An arginine on one of the target's helices stood out at this site: in the starting model, a glutamate from each antibody chain paired with it, while an antibody arginine sat close by with the same charge. The target was a LexA repressor DNA-binding domain-containing protein from Cyanophyceae, and the binder was an antibody Fv. Every structure and every effect on binding described here came from computation, and none was measured.

Target sequence: MIIEFLKGDAPNFESCTRCQAETYEVVRGMLQERKRVKTSEILARLNLKSTAPYYSRLTHLQEKGYLRWGKAPTQATA

Starting Fv: VH: QVQLVQSGAEVKKPGSSVKVSCKASGGTFSTYLVSWVRQAPGQGLEWMGSIRPRYGSTNYAQKFQGRVTITADESTSTAYMELSSLRSEDTAVYYCAREPLSGGEHWGQGTLVTVSS VL: DIQMTQSPSSVSASVGDRVTITCRASQGIYEVLNWYQQKPGKAPKLLIYAADDLQSGVPSRFSGSGSGTDFTLTISSLQPEDFATYYCQQEYDGSTFGQGTKVEIK

Predicted complex (target, then binder):
């Protein structure tokens, strides 16, 4: 999982749902503090039991220009 | 550097309530998970619940559901834990902690709550 | 709530010994498990997060392993400063601590 954040700290989330805003801040905060973060840890922090809602939130955040993400070993990152 | 400073020790009577505060300074508060953990004398650690301040989302251990209320105030960077209907077995040191992340986890100094008649 | 069972409850060992502490979850928690060290009169200190990731500043003699329900903390060569009580903590669904393992250095 590779995530590139396109906005900085505390962006304006006017176009986002509460869950999308929370996902951005939680994932960004974890990745700023740790070299490596496992998906299971992210799901637990967001109180999610599966990847589907998490990936949906990432997709919506990407569509709105908050981040870019992918599974491929393309490069990337912050 | 993040520091969590808790309110002072309290002596309470059975049946009353206690509200312990945990003020964060020197770092990010609102988006981090803040947990409350207690430890009775000579006993192990017991998780009570947590809050993510900006989102108000709480989670409580089943044992404390209905007796514990965890809140937070972003403007003062302070989390609160209120435990009601106190009993002698609630005598413990109560800690707040910000979720463990790289660069260190952060724990408050602990607040002793003594429940006695 | 998910129950966490640690063993042994206590261990007495010599400096230089390899010490192994286990933790078992009542259901699968993937690798969402932390290990803490606590010395008398102090708040707990995080050693291991995500089952096997060493926290910054923690000596490399500490290591963790496991996933699912069975987890292990290992101290490869026990030092005098490792006298403490050790706790596992799941954070997969709420949180639960194990009951603790007291390590005594002879």

Numbering is sequential along each chain, with no antibody scheme applied. Binder residues are marked heavy or light.

That arginine was target Arg45, paired with heavy Glu99 and light Glu91 and neighboured by heavy Arg52. The heavy chain also faced an acidic helical stretch carrying target Glu22, Glu25 and Glu33. The light chain met a basic loop carrying target Arg34, Arg36 and Lys38, along with the adjoining Ser40 and Glu41. Each variant was built on the incumbent, the best design so far, and compared with it.

Variant 1, light p.Asp52Glu + light p.Asp53Tyr, improved predicted binding. In CDR-L2, light Asp52 had formed a salt bridge with target Lys38, which light Asp53 only grazed. The longer glutamate kept the bridge and also lay against the lysine, while the tyrosine rested on target Arg36 and Lys38. Both basic side chains have long hydrocarbon stems, which probably made a good surface for a ring.

Across the interface, heavy Tyr32 gained packing against target Gly29 and Glu33, and heavy Arg98 paired with Glu33, though heavy Arg52 and Tyr55 lost some contacts. This comparison could not divide the credit between the mutations. Both were carried forward in the new incumbent.

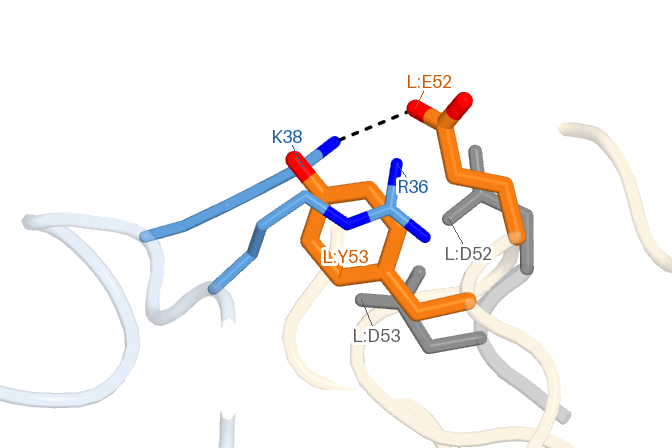
Light p.Asp52Glu + light p.Asp53Tyr beside target Arg36 and Lys38, with old side chains in gray, new ones in orange and target residues in blue. Each close-up shows one of several predicted models, with close polar atoms joined by dashes; the text follows the consensus of the predictions, so the two can differ.

With variant 2, heavy p.Pro100Phe + light p.Tyr53Phe, predicted binding was greatly reduced. Heavy Pro100 in CDR-H3 had sat against target Glu33. The variant could not be placed reliably on the target, so its new contacts were unknown. Exchanging a compact, rigid proline for a bulky aromatic seemed more disruptive than removing the hydroxyl of light Tyr53, but neither was tested alone.

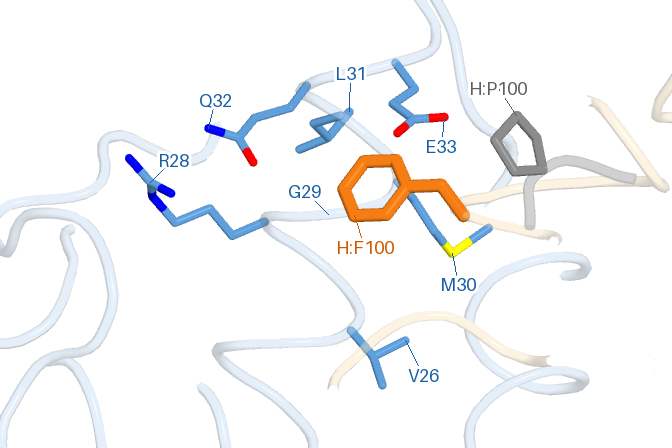
Heavy p.Pro100Phe, overlaid on the incumbent's pose, with target Val26 and Arg28 through Glu33.

Variant 3 was heavy p.Thr31Ser, and it reduced predicted binding. This CDR-H1 position touched target Glu25 with either side chain. Next door, however, heavy Tyr32 lost both its hydrogen bond and its packing with target Glu33, and new packing by heavy Arg52 and Arg54 did not compensate. Threonine's extra methyl group may have helped hold the loop so that the tyrosine could reach its partner.

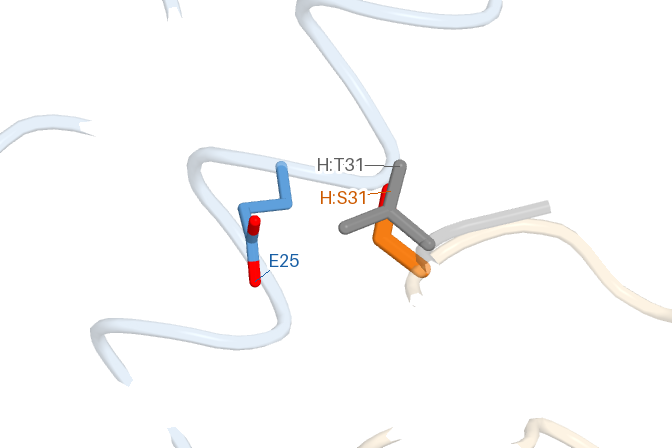
Heavy p.Thr31Ser next to target Glu25.

Variant 4 combined heavy p.Arg52Lys + light p.Tyr53Gly and sharply reduced predicted binding. Heavy Arg52 in CDR-H2 had bridged to target Glu22 and leaned on Val26. No trustworthy complex emerged for comparison. Lysine kept the charge but lacked arginine's broad, flat tip, while glycine removed the whole ring that had covered target Arg36 and Lys38. Either loss could have mattered.

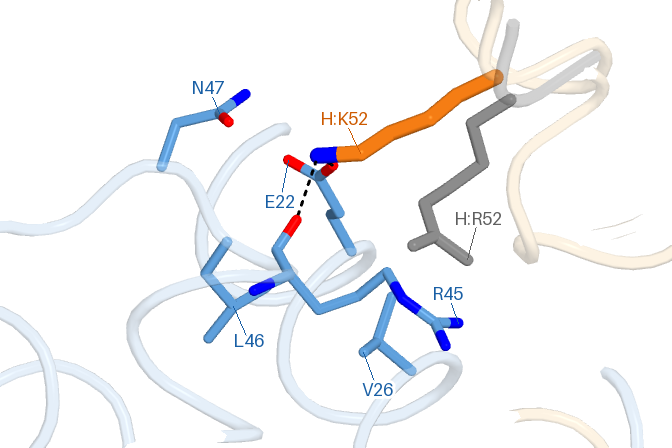
Heavy p.Arg52Lys among target residues including Glu22, Val26 and Arg45.

For variant 5, heavy p.Leu33Phe + light p.Glu31Ile, predicted binding was much reduced. Heavy Leu33 had lain against target Arg45, and light Glu31 in CDR-L1 had contacted target Lys38 and hydrogen-bonded to Ser40. Isoleucine's side chain could not make that bond, and phenylalanine may have crowded the arginine, but the model was too uncertain to show what happened.

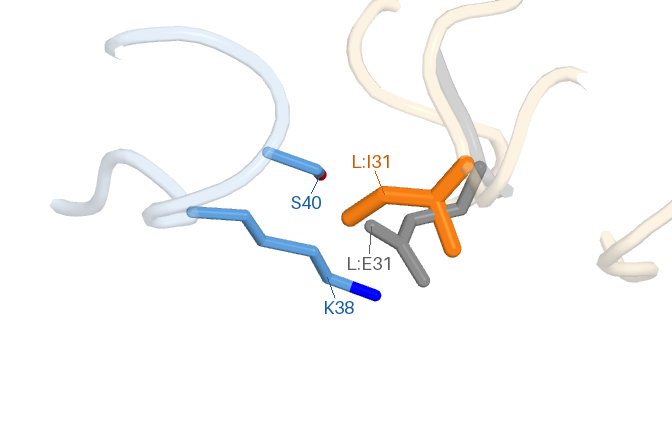
Light p.Glu31Ile, superimposed on the incumbent's pose, near target Lys38 and Ser40.

Variant 6, heavy p.Arg54Asp + heavy p.Pro100Ile, brought a large reduction in predicted binding. Heavy Arg54 had made a salt bridge with target Glu25 and a backbone hydrogen bond to Arg18. Aspartate would have set one acid against another, and the branched isoleucine may have reshaped CDR-H3 beside target Glu33. Without a dependable bound structure, both explanations remained inferences.

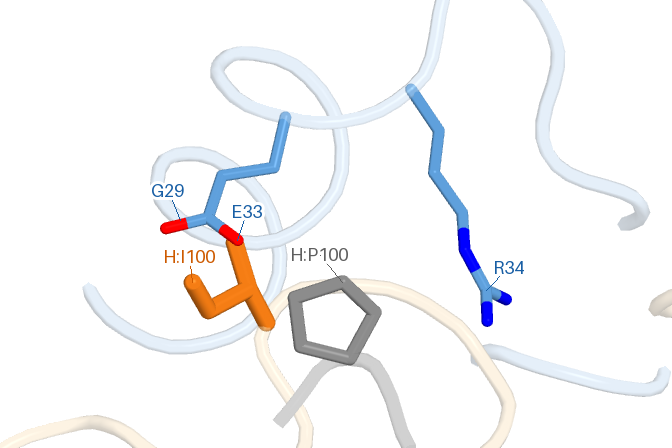
Heavy p.Pro100Ile, placed on the incumbent's pose, with target Gly29, Glu33 and Arg34.

In variant 7, heavy p.Ser57Met + heavy p.Pro100Asn, predicted binding was strongly reduced. Heavy Ser57 had only brushed target Glu22, whereas the proline had fitted against Glu33. Asparagine offered a polar side chain and a freer backbone, which might have loosened that fit. The binding mode was unresolved, and methionine's share in the loss was unknown.

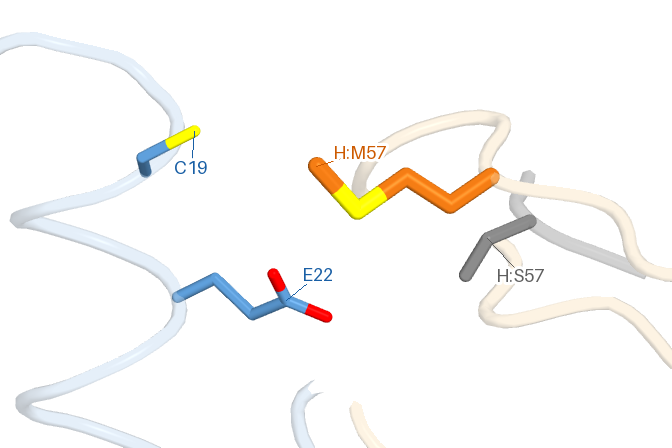
Heavy p.Ser57Met near target Cys19 and Glu22.

Variant 8 carried light p.Glu52Phe + light p.Asp93Leu, which reduced predicted binding severely. Light Glu52 had paired with target Lys38, and light Asp93 in CDR-L3 had been in marginal contact with target Lys49. No clear placement was found. Replacing both acids with hydrophobic residues presumably cost the salt bridge and some general attraction to this basic surface.

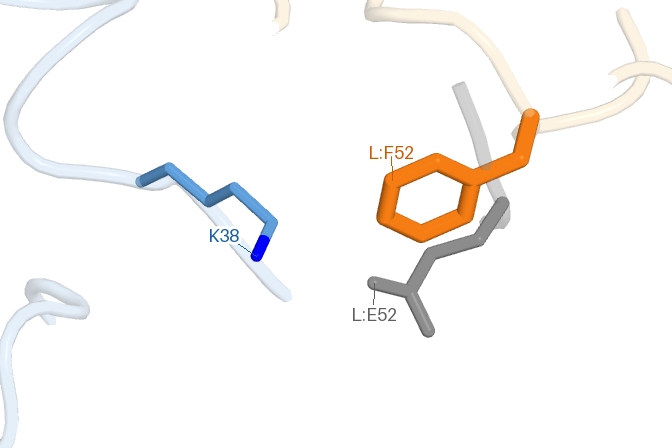
Light p.Glu52Phe beside target Lys38.

Variant 9, heavy p.Pro100Gly + light p.Tyr53Asp, reduced predicted binding. Glycine scarcely reached target Glu33, and the aspartate made no lasting contact where tyrosine had covered target Arg36 and Lys38. Heavy Tyr32 also lost its packing on target Gly29 and Glu33. Some starting contacts returned, including the salt bridge from light Asp93 to target Lys49, but they apparently could not offset the lost packing.

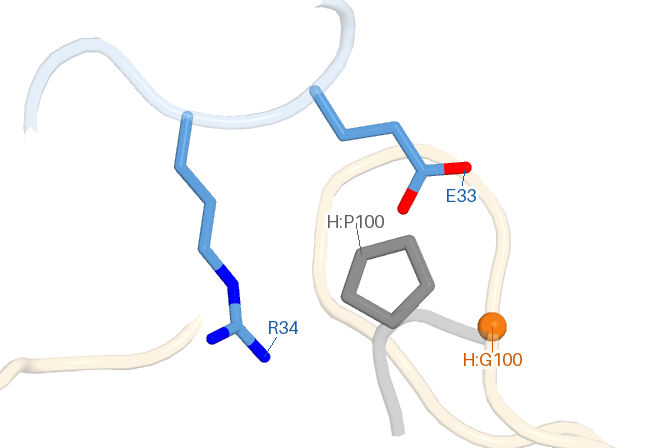
Heavy p.Pro100Gly with target Glu33 and Arg34.

Variant 10 introduced heavy p.Glu99Arg + light p.Asp93Trp, and predicted binding was reduced by a wide margin. Heavy Glu99 had been a salt-bridge partner of target Arg45, so an arginine there probably turned attraction into repulsion. The tryptophan also replaced an acid near target Lys49 with considerable bulk. The modelled complex was too doubtful to separate these effects.

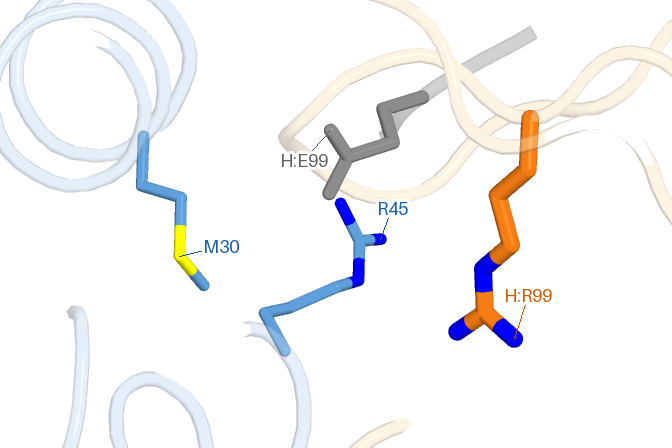
Heavy p.Glu99Arg near target Met30 and Arg45.

With heavy p.Leu33Trp + light p.Tyr53Arg, variant 11 showed greatly reduced predicted binding. It gave no reliable contacts to inspect. Tryptophan may have been too large for leucine's place against target Arg45, as phenylalanine may have been earlier. The new arginine, meanwhile, brought positive charge to a position facing target Arg36 and Lys38.

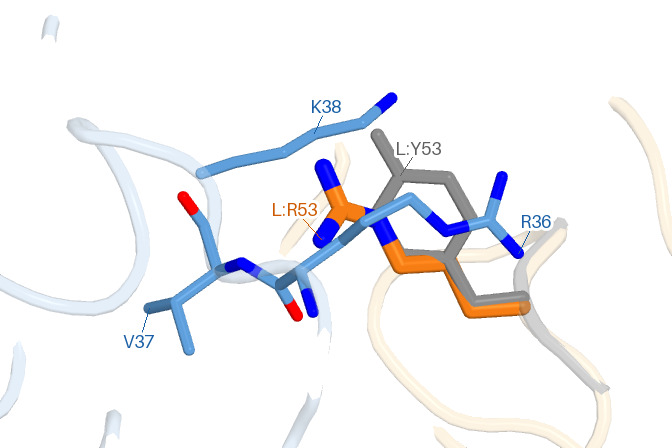
Light p.Tyr53Arg, overlaid on the incumbent's pose, beside target Arg36, Val37 and Lys38.

Variant 12, heavy p.Gly56Leu + light p.Ala50Pro, reduced predicted binding steeply. Heavy Gly56 had been just within reach of target Arg18, and light Ala50 had nestled against target Lys38 and Glu41. Removing a glycine and adding a proline both restrict the backbone, so either CDR2 loop might have been distorted. No convincing pose was available to check this.

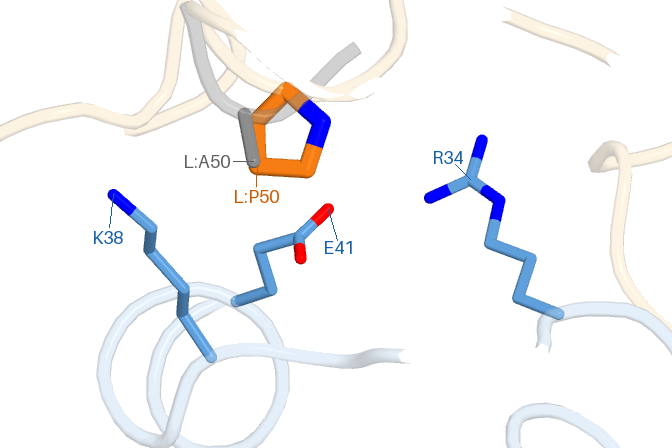
Light p.Ala50Pro, superimposed on the incumbent's pose, with target Arg34, Lys38 and Glu41.

In variant 13, heavy p.Arg98Leu + light p.Glu52Phe, the reduction in predicted binding was large. Each mutation removed the charged group behind a salt bridge, to target Glu33 on the heavy side and target Lys38 on the light side. That plausibly explained why the Fv found no settled position. Light Phe52 had now fared badly twice, though always alongside another mutation.

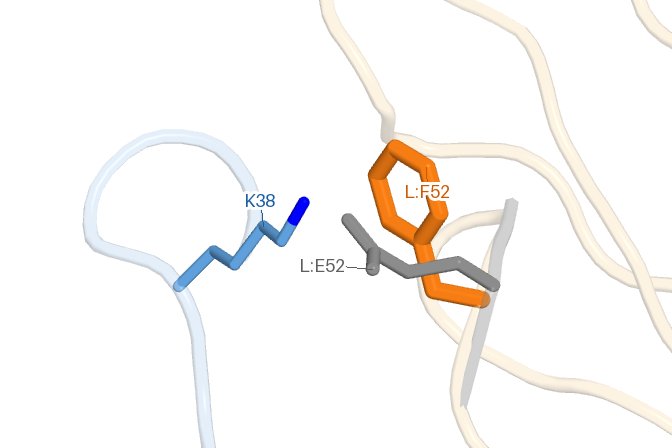
Light p.Glu52Phe, placed on the incumbent's pose, next to target Lys38.

Variant 14 joined heavy p.Pro100Asn + light p.Tyr53Asp and left predicted binding drastically reduced. It gave up the proline against target Glu33 and the ring against target Arg36 and Lys38, and its own interface could not be defined. It differed from variant 9 only at heavy position 100, so in this background asparagine appeared to be tolerated less well than glycine, perhaps for lack of room.

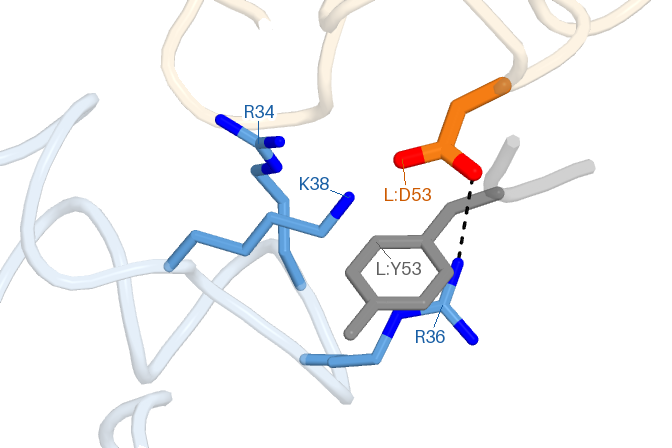
Light p.Tyr53Asp with target Arg34, Arg36 and Lys38.

Variant 15, light p.Tyr53Asp alone, reduced predicted binding. The aspartate formed a salt bridge with target Arg36 in place of the ring's packing on Arg36 and Lys38. Light Tyr49 lost its hydrogen bond to the backbone of target Arg36, and heavy Tyr32 came away from target Gly29, although some packing appeared elsewhere. Because light Glu52 remained, this reversion isolated the tyrosine's value. Covering the basic side chains seemed to be worth more here than adding another opposite charge.

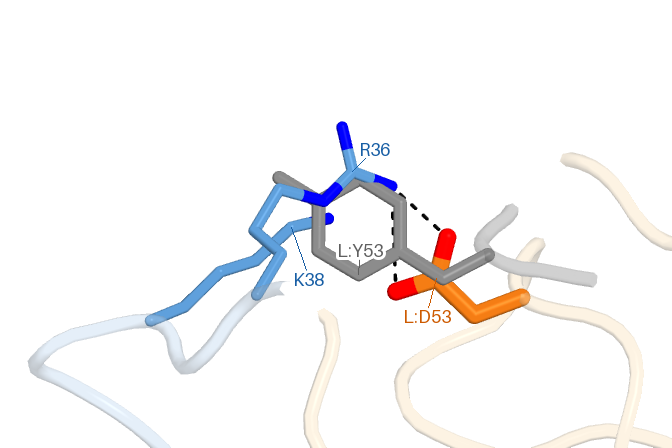
Light p.Tyr53Asp beside target Arg36 and Lys38.

Variant 16, heavy p.Leu101Phe alone, improved predicted binding. In the incumbent, this CDR-H3 leucine had no persistent target contact, and phenylalanine only skimmed target Arg45. The backbone of neighbouring heavy Pro100 gained a hydrogen bond to target Arg34, while heavy Arg52 lost its salt bridge with target Glu22. The ring's own contact hardly explained the gain, which may have come from a shift in the loop. The mutation was kept.

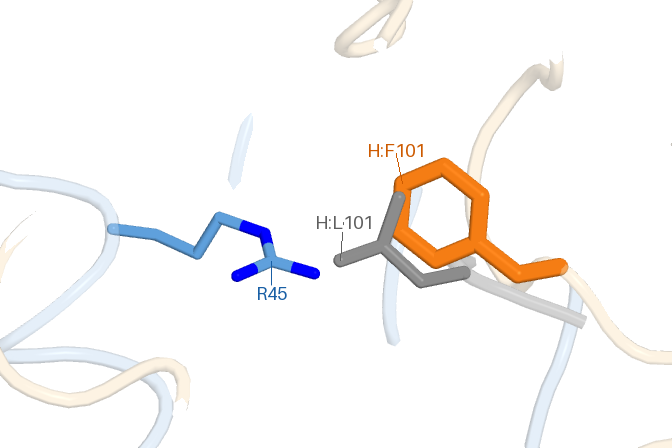
Heavy p.Leu101Phe near target Arg45.

The best design overall was therefore variant 16, carrying heavy p.Leu101Phe + light p.Asp52Glu + light p.Asp53Tyr. Its predicted binding was greatly improved over the start, with moderate confidence in the modelled interface.

Final Fv: VH: QVQLVQSGAEVKKPGSSVKVSCKASGGTFSTYLVSWVRQAPGQGLEWMGSIRPRYGSTNYAQKFQGRVTITADESTSTAYMELSSLRSEDTAVYYCAREPFSGGEHWGQGTLVTVSS VL: DIQMTQSPSSVSASVGDRVTITCRASQGIYEVLNWYQQKPGKAPKLLIYAAEYLQSGVPSRFSGSGSGTDFTLTISSLQPEDFATYYCQQEYDGSTFGQGTKVEIK

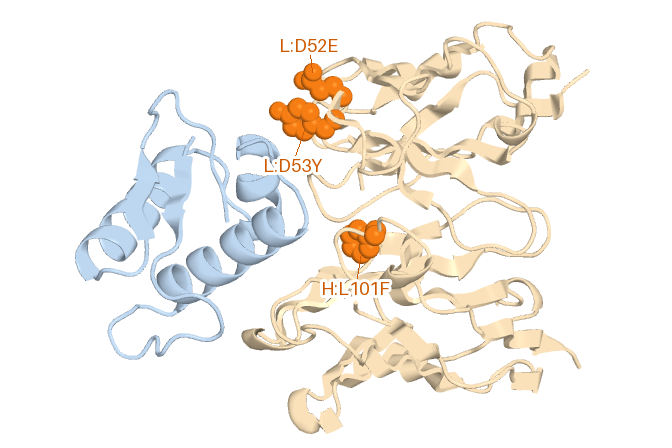
The whole final complex, with the target in pale blue, the binder in pale orange, and heavy Phe101, light Glu52 and light Tyr53 as orange spheres.

Overall, the predictions favored a binder that matched the target's charged patches and also packed against their side chains. At the basic loop, that meant an acid at light 52 for target Lys38 and tyrosine at light 53 across target Arg36 and Lys38. Light Tyr49, a small light Ala50 and a hydrogen-bonding light Glu31 completed that side. Along the acidic helix, heavy Arg54 and Arg98 paired with target Glu25 and Glu33, supported by hydrogen bonds from heavy Tyr55 and Tyr32. Target Arg45 was met by two acids, heavy Glu99 and light Glu91, and by the aliphatic heavy Leu33.

The clearest predicted preferences came from single mutations: tyrosine over aspartate at light 53, threonine over serine at heavy 31, and phenylalanine over leucine at heavy 101. On the less direct evidence of paired mutations, the predictions also favored keeping proline at heavy 100 and avoiding large aromatics at heavy 33, positive charge opposite the basic loop, and removal or reversal of the charges facing target Glu25, Glu33, Lys38 and Arg45.